The target was the UPF0738 protein AZI98_06620 from Bacillaceae: MKKRIKVLAVSKTEGKLLLETEHVHDAGNLAAKGQMLVDSDQFSFIYILDNGEDFFYIDLSSDIWPHLKEAKNEELPVYAKVGEKEILLTQFHEELEFLLENIKGNANYGEEMEKMVESVFY

The starting nanobody, numbered sequentially rather than by an antibody scheme, was: QLQLVESGGGLVQAGGSLRLSCTASGSSAHMGWFRQGPGKEREFVAYINILGGNTYYADSVKGRFTISRDNAKNTLYLQMNSLKSEDTAVYYCAAGLDIGFRFNVWGKGTRVTVSS

Folding the sequences together gives this model.
Amino acid sequence: MKKRIKVLAVSKTEGKLLLETEHVHDAGNLAAKGQMLVDSDQFSFIYILDNGEDFFYIDLSSDIWPHLKEAKNEELPVYAKVGEKEILLTQFHEELEFLLENIKGNANYGEEMEKMVESVFY
Amino acid sequence: QLQLVESGGGLVQAGGSLRLSCTASGSSAHMGWFRQGPGKEREFVAYINILGGNTYYADSVKGRFTISRDNAKNTLYLQMNSLKSEDTAVYYCAAGLDIGFRFNVWGKGTRVTVSS
């Protein structure tokens, strides 16, 4: 079973980008998995958290992508606040760049997804 | 830039076995095998979800084919047993970086010919 976690606010403080997320029931002892995926149907990127039993998906919807581009360009570490914890999203920029490169010019992601990625990140 | 390279295809007699390999240049959310027989459309064969480890097979190969993965080598396998002439096809490795059931990256294929 997966759980999708909405980002409620994005802020840049003290050299980091902070993603404030909705609280999720039974989140347990979440840790960053260092892996990001695409959701072409929802026009978002997904960062994976793991509590040892289940995967949780931080939903990086297209409305926050300008913040992600800014953090990438400034090489800011990205954190997610889930409940009381701030979790460093390891490998964030490496994974995002990998996905952007795979989407560019790839019709299998769909024309609209390609255009949205191009418009924001390129 | 994810790239997939298949290997292990060849000529085999009906009733025989063959193991296909697919090496990926990076990680993915899921991987699968598809095939295209002479004069036919490409069809789904088998799928593995890398994160959850779940597998799914087309009815035509269930019980005869086994998909598996070596995470350390980023290599996907398809063990094909009890091969039939209708299994003759070019077999394609595919991978998805999308959480939906869709395959964004495809290999060039490896040919399997099953003789009677």

None of these binders was made or tested; all structures and binding effects are predictions.

The first design carried Gly52Arg, at a glycine with no lasting contact with the target. Predicted affinity rose, and this design became the template, the best so far and the base for further swaps. The arginine formed a salt bridge with target Asp54 and a hydrogen bond to Tyr57, which apparently outweighed the like charge of nearby target Lys3.

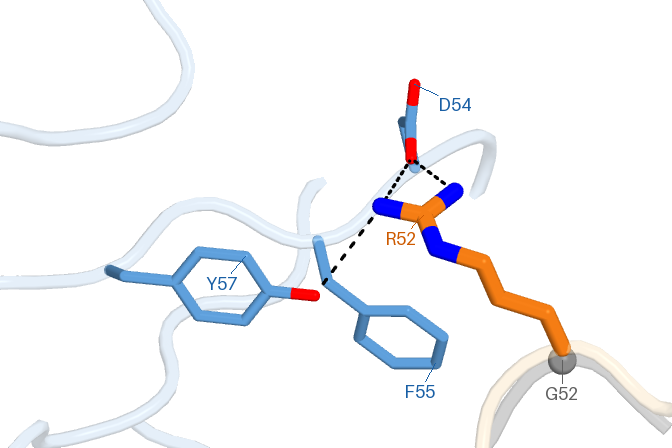
Gly52Arg beside target Asp54, Phe55 and Tyr57, with the old side chain gray, the new one orange and target residues blue. Each close-up shows one of several predicted models, with close polar atoms joined by dashes; only those that persist from model to model count as bonds in the text.

Arg52Lys+Leu97Met+Asn104Ile altered that arginine and two other contact residues. Leu97 had hydrogen-bonded backbone to backbone with target Val38 and rested against Phe98, Leu99, Asn102 and Tyr109. Asn104 had bonded to target Asn106 and Asn108 and leaned on Tyr109. Predicted affinity fell sharply. No reliable binding pose emerged, so the loss could not be traced to a particular swap.

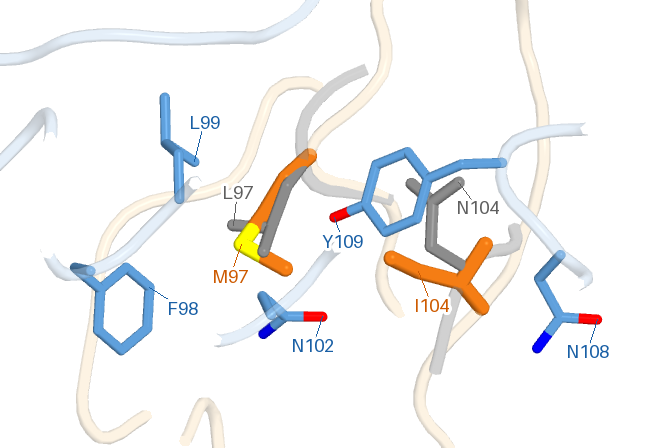
Leu97Met and Asn104Ile with target Phe98, Leu99, Asn102, Asn108 and Tyr109.

Next came Ala29Met+Asp98Leu+Phe103Gln. Ala29 had touched target Leu37, and Phe103 had grazed target Asn108. Asp98 had lain along target Val38, Asp39 and Ser40, hydrogen-bonding to the serine's backbone and side chain. The swaps were predicted to destabilize the complex greatly. The binder could not be placed with confidence, possibly because leucine cannot make the aspartate's side-chain bonds.

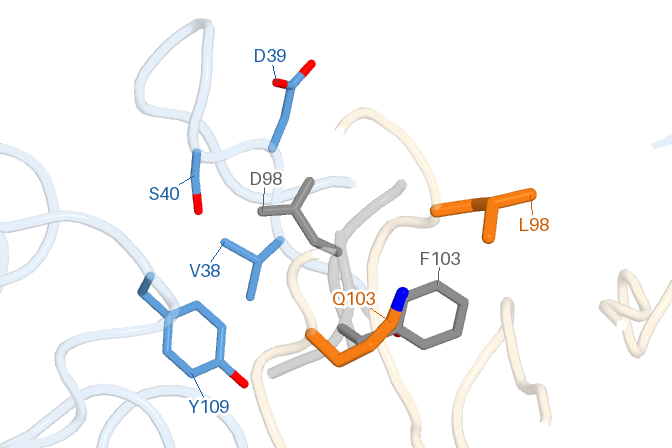
Asp98Leu and Phe103Gln, overlaid on the template's pose, with target Val38, Asp39, Ser40 and Tyr109.

In Leu51Ile+Arg102Lys+Asn104Leu, the old leucine had sat against target Ile48 and Phe55, the arginine had touched target Ser40 and paired with Asp41, and the asparagine had held target Asn106, Asn108 and Tyr109. The predicted effect was strongly negative. Ile51 kept the packing and Lys102 the salt bridge, but Leu104 found no steady partner, and binder Leu2 lost its backbone bond to target Asn102. Position 104 was thus the likeliest cause.

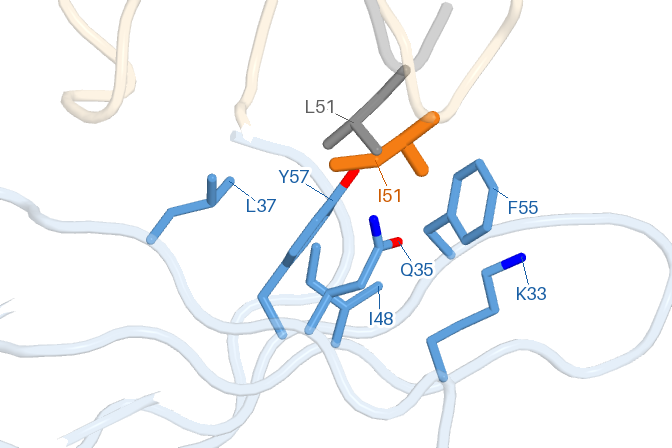
Leu51Ile among target Lys33, Leu37, Ile48 and Phe55.

Leu51Glu+Arg52His+Arg102Thr replaced the leucine on target Ile48 and Phe55, along with the arginines paired with target Asp54 and Asp41. This was expected to reduce affinity greatly. Glu51 retained only target Phe55, His52 and Thr102 made no persistent contact, and binder Gln1 left target Asn102. Losing salt bridges while putting a charge on a hydrophobic patch probably explained the drop.

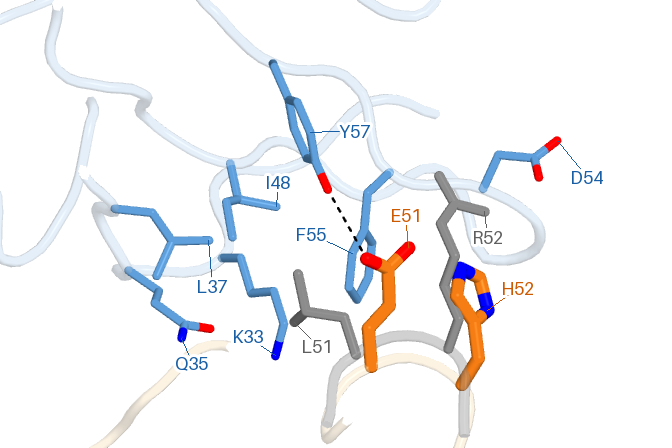
Leu51Glu and Arg52His with target Ile48, Asp54, Phe55 and Tyr57.

Asp98Leu was then tried alone, replacing the aspartate that bonded to target Ser40 close to the like-charged Asp39. It was predicted to be very harmful, and no dependable pose was found. Leucine is similar in size and removes the repulsion, so the hydrogen bonds to the serine seemed to be worth much more than that repulsion cost.

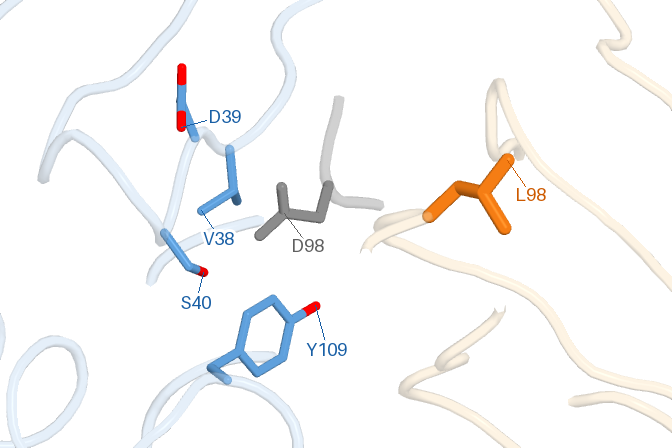
Asp98Leu, overlaid on the template's pose, with target Val38, Asp39 and Ser40.

Arg102Leu changed only the arginine that lay against target Ser40 and paired with Asp41. Predicted affinity fell. The leucine merely brushed target Ser40 and Asn108, and binder Asn104 lost its bond to the Asn108 backbone, although binder Ile99 reached target Met1. The missing salt bridge was the simplest explanation.

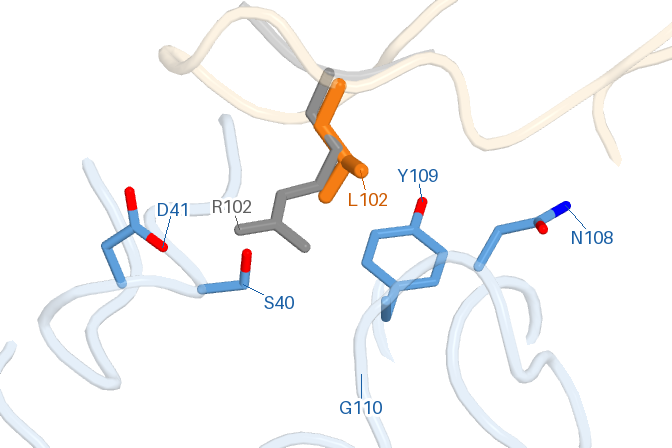
Arg102Leu near target Ser40, Asp41 and Asn108.

Arg52Phe+Ile99Thr+Arg102Tyr put aromatic rings in place of the partners of target Asp54 and Asp41. It also changed Ile99, which had touched target Asp39 and shared a backbone hydrogen bond with Val38. A large fall in predicted affinity followed. The pose was too uncertain to interpret, though neither ring could have supplied a positive charge.

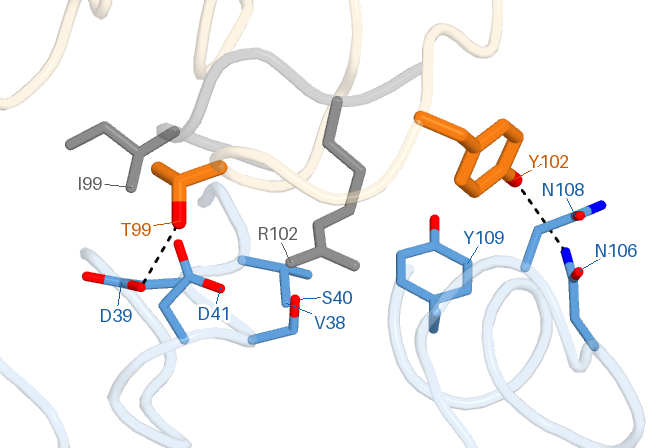
Ile99Thr and Arg102Tyr with target Val38, Asp39, Ser40 and Asp41.

Ser28Arg+Asp98Gly+Arg102Asn altered a serine that scarcely reached target Gln35, plus the residues holding target Ser40 and Asp41. The combination was predicted to destabilize the complex severely. Arg28 gained a salt bridge to target Glu95 and contact with Phe98, but Gly98 and Asn102 of the binder only skimmed the surface. Binder Arg52 lost its salt bridge, and Gln1 and Leu2 lost contacts with target Asn102. The new ion pair evidently could not repay these losses.

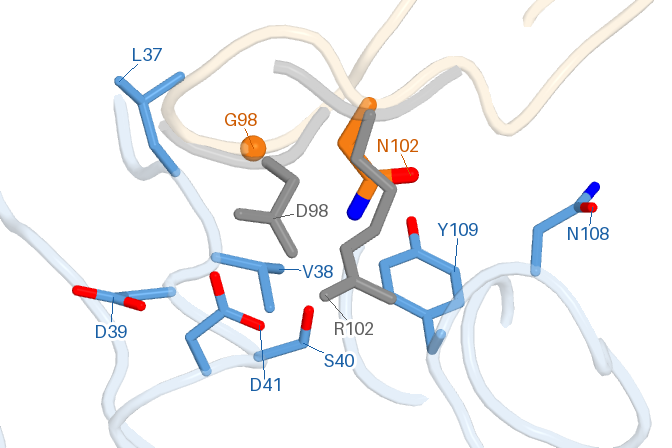
Asp98Gly and Arg102Asn with target Val38, Asp39, Ser40 and Asp41.

Arg52Leu+Arg102Lys+Asn104Leu changed the partners of target Asp54 and Tyr57, of Asp41, and of Asn106 and Asn108, respectively. The predicted effect was negative. Lys102 kept the salt bridge and bonded to target Ser40, and binder Ser27 met target Gln35. However, Leu52 made no stable contact, and Leu104 lay on target Asn108 and Tyr109 without hydrogen bonds, so the leucines were the likelier liabilities.

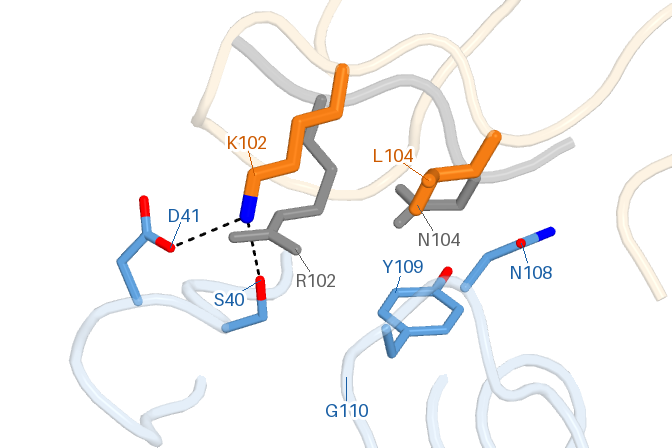
Arg102Lys and Asn104Leu with target Ser40, Asp41, Asn108 and Tyr109.

The single swap Ile99Pro concerned the residue that touched target Asp39 and bonded to the Val38 backbone. Predicted affinity dropped steeply, and the binder had no convincing placement. Proline lacks an amide hydrogen and constrains the chain, either of which could have broken the backbone pairing.

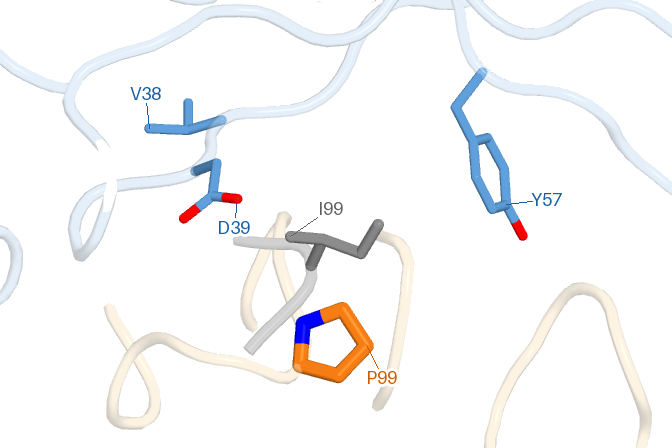
Ile99Pro, overlaid on the template's pose, with target Val38, Asp39 and Tyr57.

Leu51Phe+Leu97Thr+Ile99Ala changed the leucine on target Ile48 and Phe55 and both residues paired with target Val38. These swaps were expected to reduce affinity by a wide margin. No trustworthy pose resulted, so crowding at 51 and lost packing at 97 and 99 remained only possibilities.

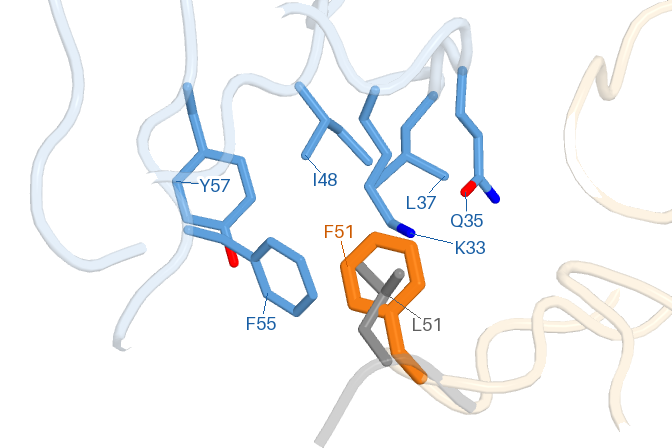
Leu51Phe among target Lys33, Leu37, Ile48 and Phe55.

Ala29Ser+Arg52Leu+Asn104Leu replaced the alanine on target Leu37, the arginine on Asp54 and Tyr57, and the asparagine bonded to Asn106 and Asn108. The set was predicted to be highly harmful. Ser29 still touched target Leu37, Leu52 met target Phe55, and Leu104 rested on target Asn108 and Tyr109. Among other shifts, binder Asp98 slipped off target Val38. Packing again seemed a poor substitute for polar bonds at 52 and 104.

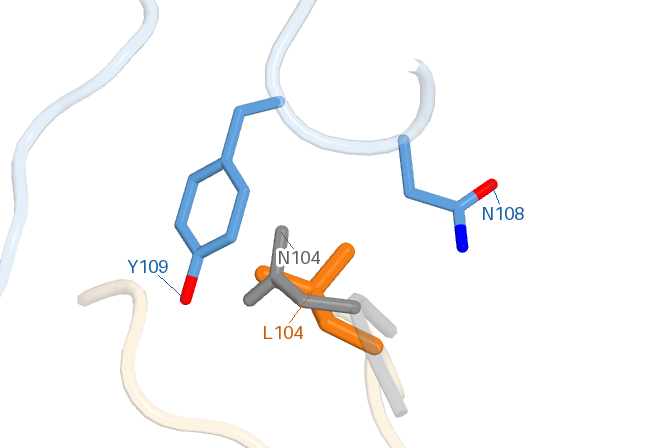
Asn104Leu beside target Asn108 and Tyr109.

Leu97Asn+Arg102Lys+Asn104His replaced the leucine among target Phe98, Leu99, Asn102 and Tyr109, the arginine on Asp41, and the asparagine bonded to Asn106 and Asn108. The set was predicted to stabilize the complex, and this design became the template. Asn97 kept the backbone bond to target Val38 and contact with Leu99, while Lys102 held target Asp41 and bonded to Ser40. His104 preserved the backbone bonds to target Asn106 and Asn108, and both it and Asn97 hydrogen-bonded to target Tyr109. Binder Arg52 and Ile99 also gained packing on target Phe55 and Ile46, respectively. Engaging the tyrosine hydroxyl may have helped, but no swap was isolated.

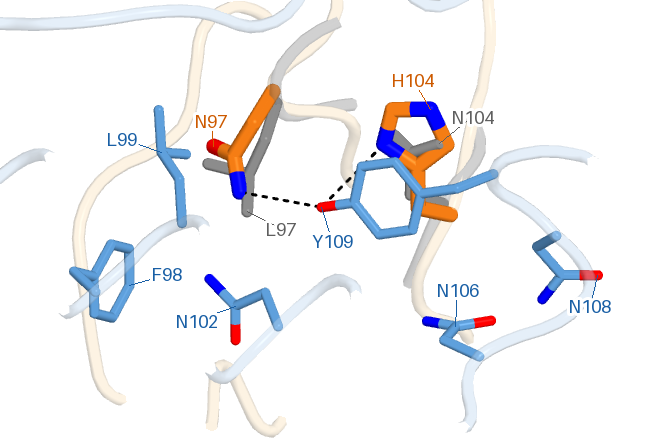
Leu97Asn and Asn104His with target Leu99, Asn106, Asn108 and Tyr109.

Ser28Phe+Asn97Tyr+His104Leu changed the serine near target Gln35 and both hydrogen-bond partners of target Tyr109. Predicted affinity fell far below the template's. Phe28 hardly touched the target, Tyr97 kept its backbone bond and lay against target Phe98, Leu99 and Asn102, and Leu104 offered only packing. The loss of hydrogen bonds around target Tyr109, and of those from binder Gln1 and Leu2, plausibly contributed.

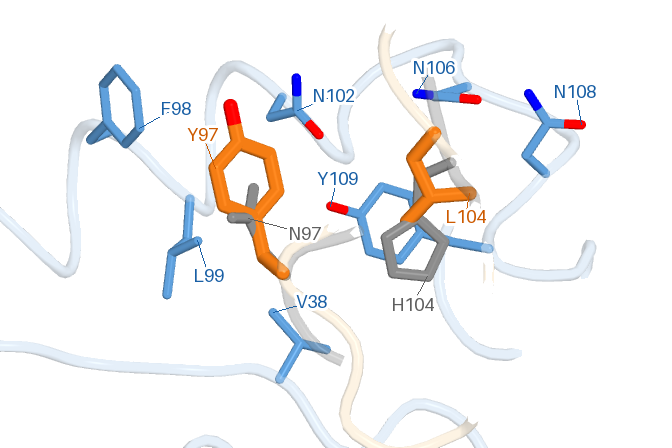
Asn97Tyr and His104Leu with target Val38, Phe98, Asn108 and Tyr109.

In Ala29Tyr+His30Ile+Phe101Glu, only the alanine had had a steady partner, target Leu37. The swaps were expected to enhance affinity, and all were carried into the new template. Tyr29 stayed on Leu37, Ile30 and Glu101 made no lasting contact, and binder Leu2 gained packing on target Phe98. The larger ring may have covered Leu37 better, but the contacts did not clearly explain the gain.

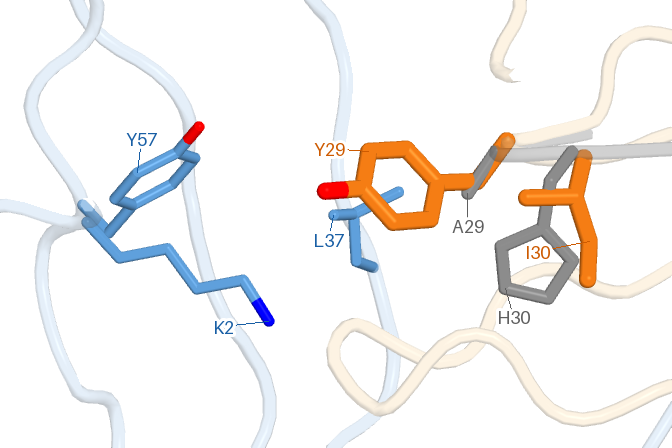
Ala29Tyr and His30Ile with target Lys2, Leu37 and Tyr57.

Tyr29Phe+Ile99Thr+Val105Tyr followed. Tyr29 had rested on target Leu37, Ile99 had packed against target Leu37, Asp39, Ile46 and Tyr57, and Val105 had grazed target Asn106. The predicted effect was large and negative. Phe29 kept its contact, and Tyr105 met target Asn102 and bonded to Tyr109. Thr99 kept its backbone bond and reached target Met1, but lost Asp39 and Tyr57. A smaller, polar residue may have suited this largely hydrophobic site poorly, though the other swaps could have shared the blame.

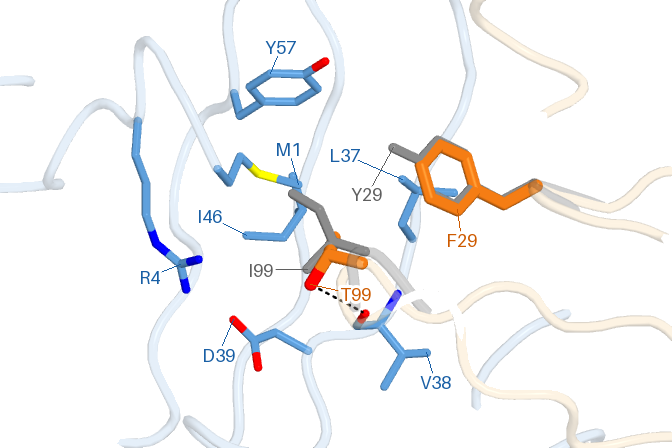
Ile99Thr and Tyr29Phe with target Met1, Leu37, Asp39, Ile46 and Tyr57.

Asn97Ile changed a residue that bonded to the backbone of target Val38 and touched Leu99. It was predicted to be harmless, leaving affinity about the same, and the template was retained. Ile97 kept those contacts and added packing on target Val38, Phe98 and Asn102, while binder His104 lost its bond to target Tyr109. Gain and loss perhaps cancelled.

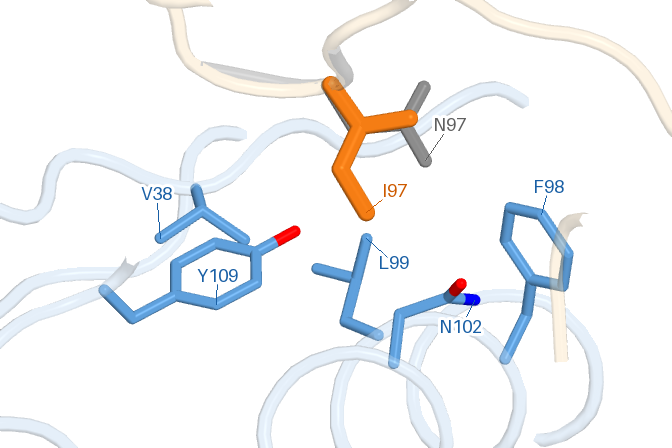
Asn97Ile with target Val38, Phe98, Leu99, Asn102 and Tyr109.

The best design overall carried Ala29Tyr+His30Ile+Gly52Arg+Leu97Asn+Phe101Glu+Arg102Lys+Asn104His. Its interface was modelled with confidence, and its predicted affinity was far above that of the starting nanobody. Its sequence was: QLQLVESGGGLVQAGGSLRLSCTASGSSYIMGWFRQGPGKEREFVAYINILRGNTYYADSVKGRFTISRDNAKNTLYLQMNSLKSEDTAVYYCAAGNDIGEKFHVWGKGTRVTVSS

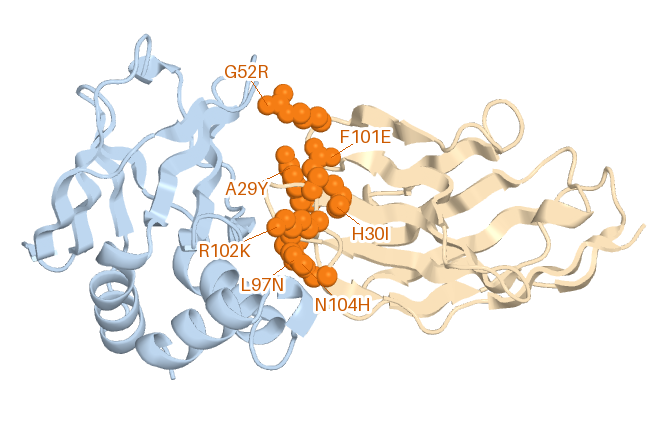
The final complex, with the target pale blue, the binder pale orange and side chains that differ from the start as orange spheres.

The predictions favored a binder whose residues 97 and 99 paired with the backbone of target Val38, with Asp98 between them bonding to target Ser40. Position 97 accepted asparagine or isoleucine about equally, while 99 did best with hydrophobic isoleucine. Positive side chains were favored opposite the target's aspartates: arginine at 52 for Asp54, and lysine or arginine at 102 for Asp41. At 104, the better designs had histidine or asparagine, with backbone bonds to target Asn106 and Asn108 and packing on Tyr109. Binder Leu2, Tyr29 and Leu51 covered hydrophobic surface at target Phe98, at Leu37, and at Ile48 and Phe55, respectively.

The clearest things to avoid, each predicted to be harmful alone, were leucine at 98, proline at 99 and leucine at 102. Designs with aliphatic residues at 104, threonine at 99, or replacements for Leu51 or Arg52 also lost predicted affinity every time, although those swaps were only tried in combination.